# Tuning an antibody Fv against a Bacillus weihaiensis protein

Our target was a group-specific protein from Bacillus weihaiensis, or possibly one domain of it.

Target sequence: MSVDSVKHEIFTVMSLDKLSEYERVRKLDKLLNRKKHFHCPNTHKCLQEIKVELKSYIHNDEYEFGELQEKIGQILI

Starting antibody Fv: VH: QVQLVQSGAEVVKPGASVKVSCKASGYTFTKYSYHWVRQAPGQGLEWIGSINAGNGKINYAQKFQGRATLTVDTSISTAYMELSRLRSDDTAVYYCTRTDPEEGGYLDVWGKGTTVTVSS VL: DIVMTQTPLSLSVTPGQPASISCKSSQSVTSKKGKIYLSWYLQKPGQSPQSLIYKGLFDASGVPDRFSGSGSGTDFTLKISRVEAEDVGVYYCGQDIQLPYTFGSGTKVEIK

Backbone model:
């Protein structure tokens, strides 16, 4: 599975605008749990960094969805 | 590995007190809050109170204020609940459970419970 | 105190069939920021409760994909897509948006 294919899946979930922001985060959490053995061999980006950000968003009432979007975009560059 | 081990069953008389222990292992004790929840026979779950092992902050349900006392001993990674002036309707299984206060208040790990029977 | 109302009080389900449990709160358990403070627990016969779903929608560690939470505000649902024998027990919803923490009365799930 390529890094670009995983990036596409992540951005697709984040773009599901018929779902609430919270529901998009839930879908992304499930996607990343299915990919938990995926290693990022040739990038500075890792699915583990994104999982850390999702956990922070879920548990911190002050963490806004726009902040999460921006951080995920930075991780995936 | 992460677990909460509770003290054994107690049979006590009305008017007495009971103290239940809850020993944590497999993680940093002081990062968590410890909650006590009871379940009377055939009944649902009732929250008693919580204690933050890091900063010592305690909350009680109003029903238990003045009867329940929550403490911790960080040197042995153990939380305690003492319930005084027991009566027959205090007969229940008493659970300790934990929450990470930075992750909100959901109760992610539960002890196996301590049966307390109040019998004359 | 926030009253948590679960329906039904019991379910008898054929193995492999879906099940759905409702939890309604007397006040919103969703913050103004849209974060949900509702969890689902399963108490198997003779065991202590275990966490299934936290923050309304998220699976606790090790929970099979057949369990899912949904809802917002005051109305929440736990769905089991295909009930298995190991799923029998009493299911509780609980809120942690305010003290005291409160729980639903439970829904007993049995295999038919």
């Amino acid at each position: 599975m390529s890094v670009d294919s995983v990036k596409h899946e992540i951005f697709t979930v984040m773009s599901l605008d018929k779902l609430s922001e919270y529901e998009r985060v839930r879908k992304l959490d499930k996607l990343l749990n299915r990919k938990k053995h995926f290693h990022c061999p040739n990038t500075h980006k890792c699915l583990q960094e994104i999982k850390v950000e999702l956990k922070s968003y879920i548990h911190n009432d002050e963490y806004e969805f726009g902040e999460l979007q921006e951080k995920i975009g930075q991780i995936l560059i | 590995q992460v677990q909460l081990v509770q003290s054994g069953a107690e049979v006590v008389k009305p008017g007495a007190s009971v103290k239940v222990s809850c020993k944590a292992s497999g993680y940093t004790f002081t990062k968590y809050s410890y909650h006590w929840v009871r379940q009377a026979p055939g009944q649902g779950l009732e929250w008693i109170g919580s204690i933050n092992a890091g900063n010592g902050k305690i909350n009680y349900a109003q029903k238990f204020q003045g009867r329940a006392t929550l403490t911790v001993d960080t040197s042995i990674s153990t939380a305690y609940m003492e319930l005084s002036r027991l009566r027959s309707d205090d007969t229940a299984v008493y659970y300790c459970t934990r929450t990470d206060p930075e992750e909100g208040g959901y109760l992610d790990v539960w002890g196996k419970g301590t049966t307390v029977t109040v019998s004359s | 105190d926030i009253v948590m109302t679960q329906t039904p009080l019991s379910l008898s389900v054929t193995p492999g069939q879906p099940a759905s449990i409702s939890c309604k709160s007397s006040q919103s358990v969703t913050s103004k920021k849209g974060k949900i403070y509702l969890s689902w627990y399963l108490q198997k016969p003779g065991q202590s409760p275990q966490s299934l779903i936290y923050k309304g929608l998220f699976d606790a560690s090790g929970v099979p994909d057949r369990f899912s939470g949904s809802g917002s505000g005051t109305d929440f649902t736990l769905k089991i897509s295909r009930v298995e024998a190991e799923d029998v027990g009493v299911y509780y919803c609980g809120q942690d948006i305010q003290l005291p923490y409160t729980f639903g009365s439970g829904t007993k799930v049995e295999i038919k």

The site joined a helical patch, from Tyr22 to Lys30, with a second helical stretch, Lys55 to His59, and the acidic loop that followed, Asn60 to Glu64. Antibody residues carry H: or L: for the heavy or light chain and are numbered sequentially along each; unprefixed residues are the target's.

Every structure and outcome here was computed, and none was measured. Each variant was built on the best design so far, our baseline.

## 1. L:K35L

L:K35L, placed in the starting design, shifted predicted binding unfavorably. In CDR-L1, L:Lys35 had lain against Tyr22, Tyr57 and Asp61 and hydrogen-bonded to the backbone of Tyr57, Asn60 and Tyr63. Leucine cannot donate those bonds, which probably explains why the variant could not be placed reliably.

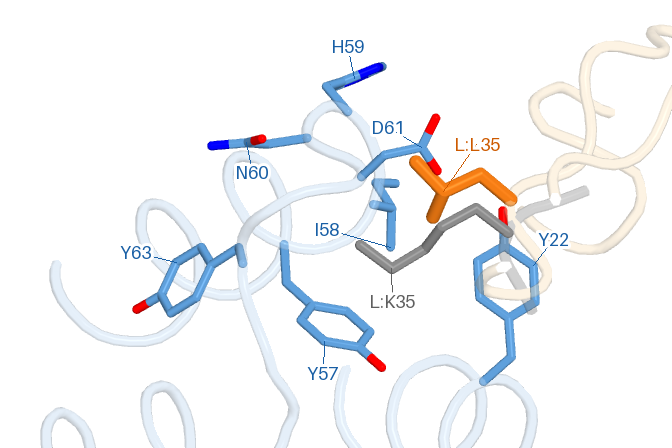
L:K35L near Tyr22, Tyr57, Asn60, Asp61 and Tyr63, with the old side chain gray, the new one orange and the target blue. These views use one predicted model apiece and draw its polar contacts as dashes; the text counts only contacts that most of the models share.

## 2. H:E103Y

Set against the baseline, H:E103Y was predicted to bind better. The CDR-H3 glutamate had made a salt bridge with Lys55 and a backbone hydrogen bond to His59. Tyrosine rested on Ser56 and His59 instead, while L:Lys35 picked up contact with Asn60. Ring packing apparently offered more than an ion pair here, and the mutation stayed.

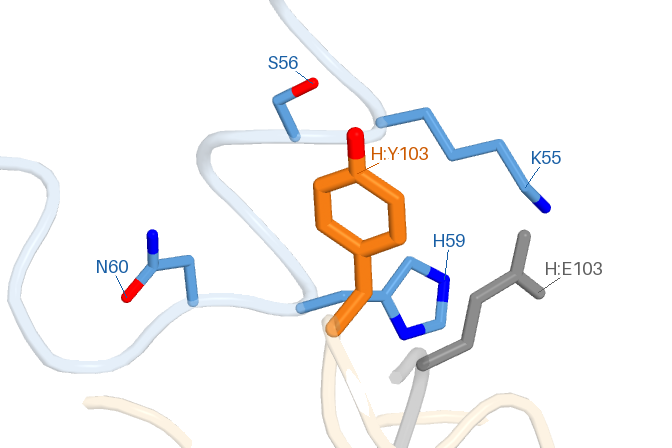
H:E103Y beside Lys55, Ser56, His59 and Asn60.

## 3. H:D100L

Evaluating H:D100L suggested poorer binding. Neither side chain at this CDR-H3 position held on to the target. Elsewhere, hydrogen bonds actually appeared, from the L:Ile36 backbone to Tyr22 and from L:Tyr54 to Lys55, so the contacts did not explain the decline.

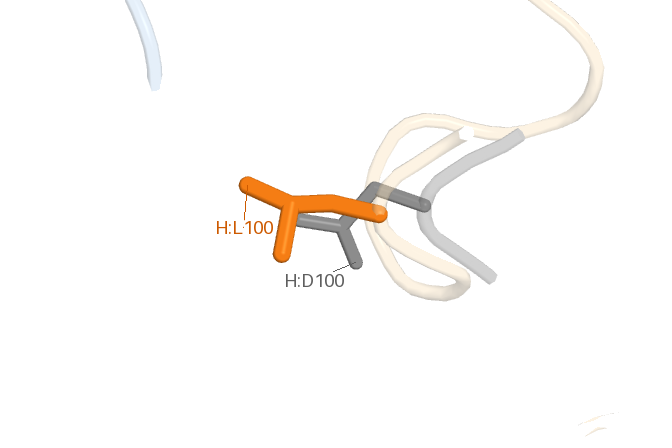
H:D100L, with no target residue close enough to draw.

## 4. H:T99W/H:Y103T

With H:T99W/H:Y103T, predicted affinity decreased. Position H:99 stayed out of contact. Threonine at H:103 only grazed Lys55, giving up tyrosine's packing on Ser56 and His59, and L:Lys35 let go of Asn60, although the H:Gly104 backbone gained a hydrogen bond to His59. Losing the ring was a plausible cause, but the bulky tryptophan could also have disturbed CDR-H3.

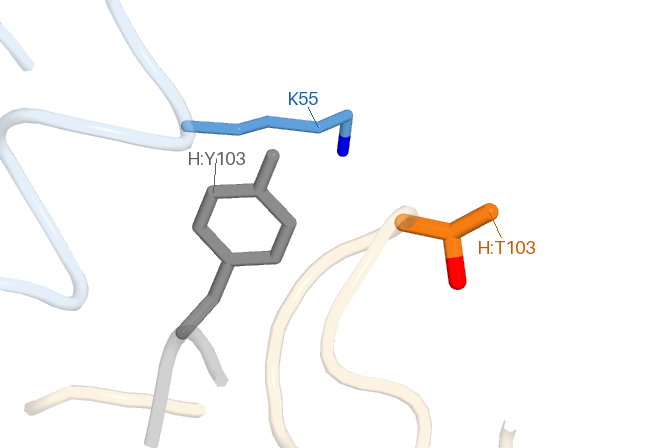
H:Y103T near Lys55, with the old binder laid onto the new pose.

## 5. L:S31H/L:K35M/L:Y37P

Placing L:S31H/L:K35M/L:Y37P in the baseline shifted predicted binding sharply for the worse, leaving no dependable pose. L:Ser31 and L:Tyr37 had both hydrogen-bonded to Asp61. Methionine lacked lysine's amino group, and proline could neither donate a bond nor easily preserve the loop's shape. We could not divide the blame.

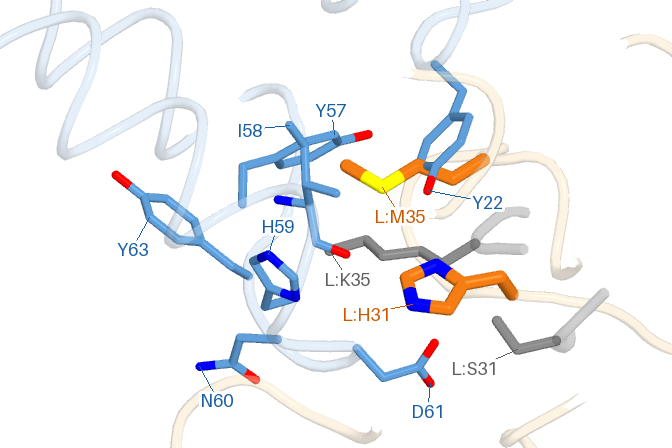
L:K35M and L:S31H near Tyr22, Tyr57 and Asp61, with the variant laid onto the earlier pose.

## 6. L:Y54W/L:K55L

Compared with the baseline, L:Y54W/L:K55L was far inferior in predicted binding. Framework residue L:Tyr54 had leaned on His59, while L:Lys55 in CDR-L2 had touched Ile58 and His59 and made a backbone hydrogen bond to Tyr22. No trustworthy pose emerged. The larger ring may have crowded His59, or the positive charge may have been missed near the acidic loop.

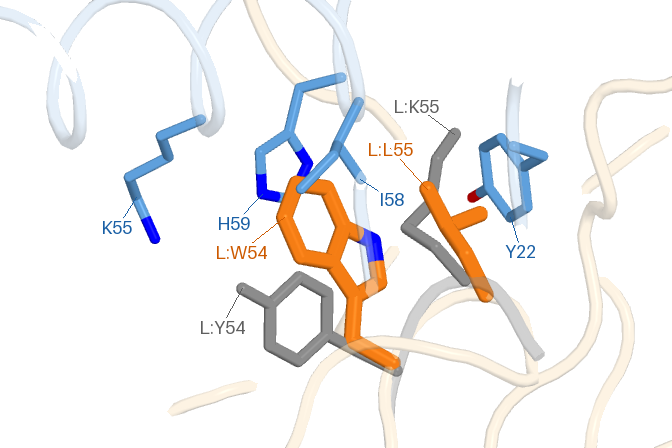
L:Y54W and L:K55L near Tyr22, Lys55, Ile58 and His59, with the variant laid onto the earlier pose.

## 7. H:D100L/L:L57I

The calculation for H:D100L/L:L57I suggested better binding. In CDR-L2, L:Leu57 had covered Tyr22 and Glu23; isoleucine also reached Arg26, with packing and a backbone hydrogen bond. L:Asp65 gained a salt bridge to Lys30, and the hydrogen bonds from variant 3 returned, while H:Leu100 stayed out of contact.

Because H:D100L alone had hurt this same baseline, the gain pointed to isoleucine, at least in this pairing. Its branched shape may have fitted the helix better. Both mutations went forward.

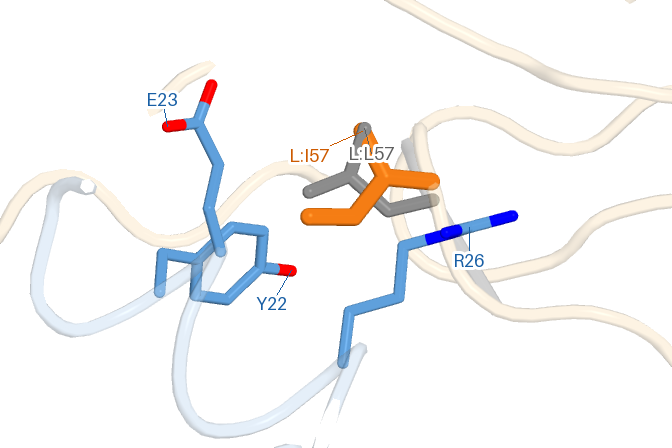
L:L57I against Tyr22, Glu23 and Arg26.

## 8. H:Y103I/L:S31N/L:K55R

For H:Y103I/L:S31N/L:K55R, predicted affinity fell steeply. The variant removed a ring from His59, enlarged a hydrogen-bond partner of Asp61, and put a broader cation against Ile58 and His59. Without a reliable pose, we could not single out a cause.

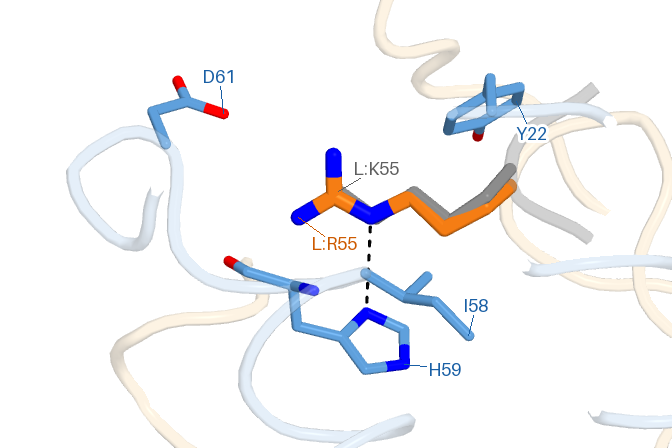
L:K55R near Tyr22, Ile58, His59 and Asp61.

## 9. L:Y37H

Introducing L:Y37H shifted predicted binding favorably. Histidine kept tyrosine's hydrogen bond to Asp61 and also packed against it. L:Ser31 traded its own bond to Asp61 for packing, and L:Lys33 settled against Glu64. The smaller polar ring may have let CDR-L1 nestle closer to the acidic loop. This became the baseline.

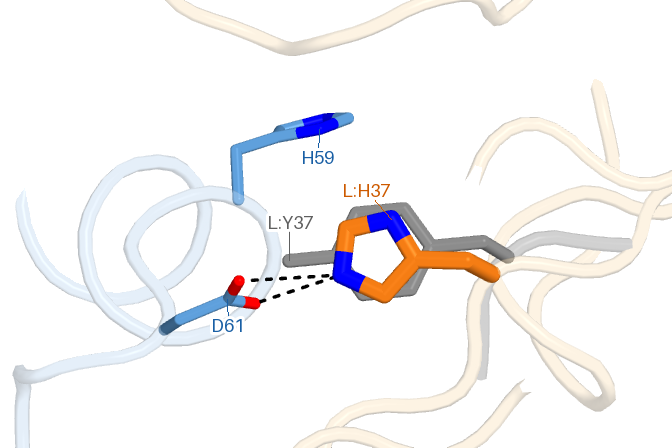
L:Y37H beside His59 and Asp61.

## 10. L:T30V

Against that baseline, L:T30V was essentially indistinguishable in predicted binding. Neither threonine nor the similarly shaped valine kept contact with the target, so this CDR-L1 hydroxyl seemed dispensable. We retained threonine.

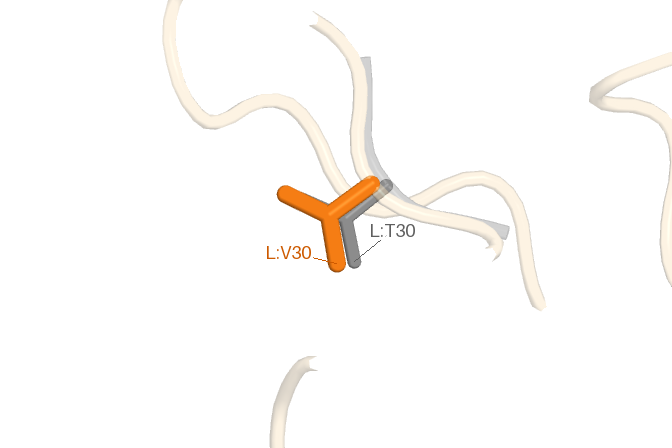
L:T30V, with no target residue within drawing range.

## 11. L:Y54F/L:I57Y

Evaluating L:Y54F/L:I57Y suggested much poorer binding. Phenylalanine still touched Ile58 and His59 but lost the hydrogen bond to Lys55. Tyrosine at L:57 covered Tyr22, Glu23 and Arg26, without isoleucine's backbone bond.

Around them, L:Lys55 gave up its Tyr22 bond and His59 packing for a salt bridge to Asp61, L:Ser31 left Asp61, and the L:Gly69 backbone bonded to Arg26. Either the added bulk or the missing hydroxyl could have unsettled the fit.

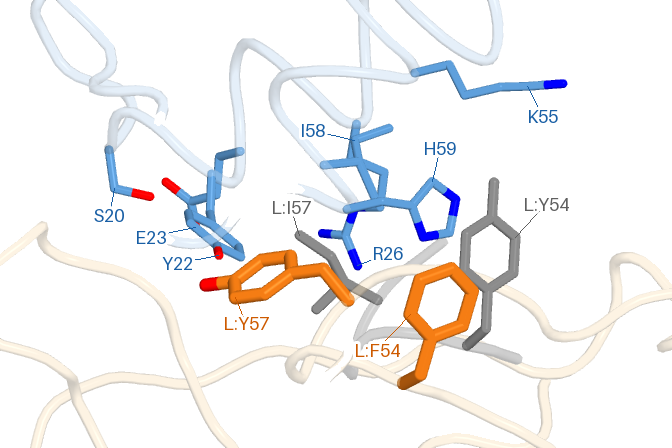
L:Y54F and L:I57Y among Tyr22, Glu23, Arg26, Lys55, Ile58 and His59.

## 12. H:Y103F/L:I57L

With H:Y103F/L:I57L, predicted affinity dropped far below the baseline. Phenylalanine touched Lys55 and His59 but lacked the backbone bond tyrosine had by then formed to His59. Leucine contacted Tyr22, Glu23 and Arg26 and kept the backbone bond to Arg26, so that bond was not unique to isoleucine. These modest differences hardly explained so large a fall.

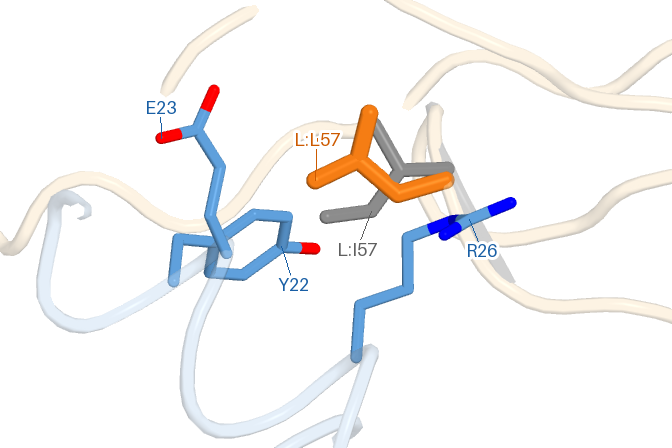
L:I57L against Tyr22, Glu23 and Arg26.

## 13. H:G54S/H:G104Q/H:G105S

Adding H:G54S/H:G104Q/H:G105S moved predicted binding in a favorable direction. None of these glycines had held the target. H:Ser105 now hydrogen-bonded to His59, while H:Gln104 beside it and H:Ser54 in CDR-H2 made no lasting contact. The new bond may have helped, as might stiffer loops. None was tested alone, and all were kept.

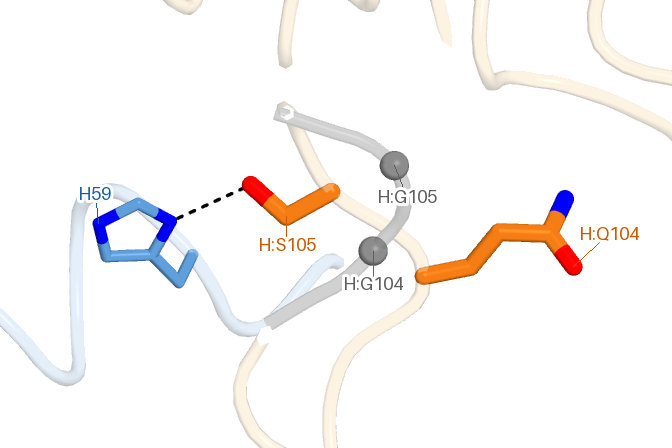
H:G104Q and H:G105S near His59.

## 14. H:N55S

Set beside the new baseline, H:N55S was predicted to bind about equally. This CDR-H2 position stayed off the target before and after. H:Tyr103 lost contact with Asn60, and H:Tyr106 with His59, at no evident cost. The baseline stood.

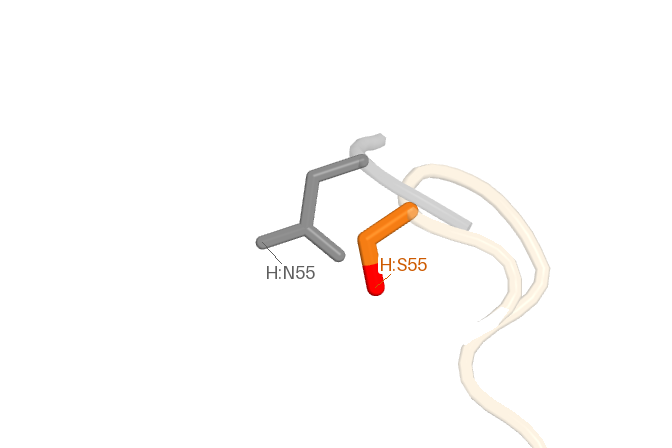
H:N55S, with no target residue near enough to show.

## 15. H:N52D/L:S31R

The calculation for H:N52D/L:S31R suggested unchanged binding. Position H:52 in CDR-H2 remained out of contact. Arginine at L:31 kept serine's packing on Asp61 and added a salt bridge, perhaps redundant because Asp61 already had polar partners. Neither mutation was kept.

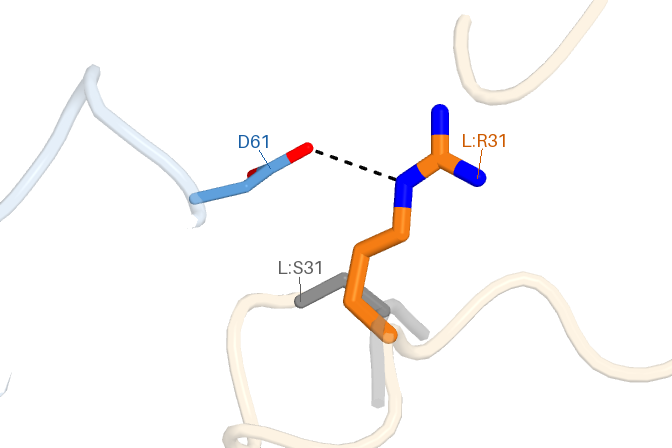
L:S31R beside Asp61.

## What the target wanted

Variant 13 was the best overall, carrying H:G54S/H:D100L/H:E103Y/H:G104Q/H:G105S and L:Y37H/L:L57I. It was predicted to bind far better than the start, with moderate confidence in the interface.

Final sequence: VH: QVQLVQSGAEVVKPGASVKVSCKASGYTFTKYSYHWVRQAPGQGLEWIGSINASNGKINYAQKFQGRATLTVDTSISTAYMELSRLRSDDTAVYYCTRTLPEYQSYLDVWGKGTTVTVSS VL: DIVMTQTPLSLSVTPGQPASISCKSSQSVTSKKGKIHLSWYLQKPGQSPQSLIYKGIFDASGVPDRFSGSGSGTDFTLKISRVEAEDVGVYYCGQDIQLPYTFGSGTKVEIK

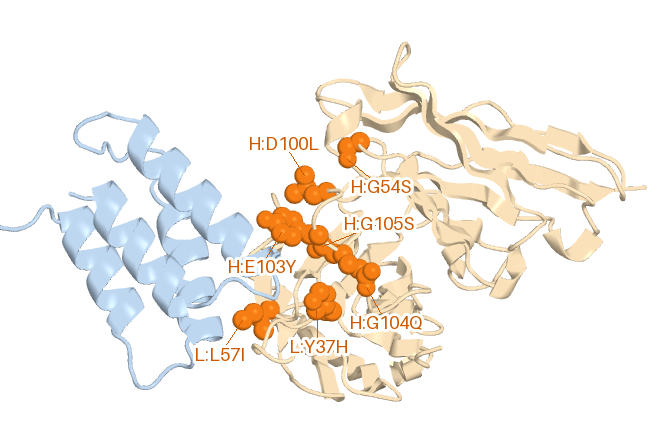
The final complex, with the target pale blue, the binder pale orange and side chains that differ from the start as orange spheres.

At the acidic loop, the predictions favored cations and hydrogen-bond donors: L:Lys35 reaching the backbone, L:His37 on Asp61, and the unvaried L:Lys33 pairing with Glu62 and Glu64. Around His59, they favored H:Tyr103, with support from H:Ser105, H:Tyr106, L:Tyr54 and L:Lys55. Along the Tyr22–Arg26 helix, they favored compact, branched L:Ile57 beside the aromatic L:Phe58, while L:Asp59 and L:Asp65 met Lys30.

They argued against a hydrophobic residue at L:35 and, from combined mutations only, against replacing L:Tyr54, L:Lys55, L:Ile57 or H:Tyr103, even conservatively. An extra salt bridge or hydrogen bond did not by itself guarantee better predicted binding.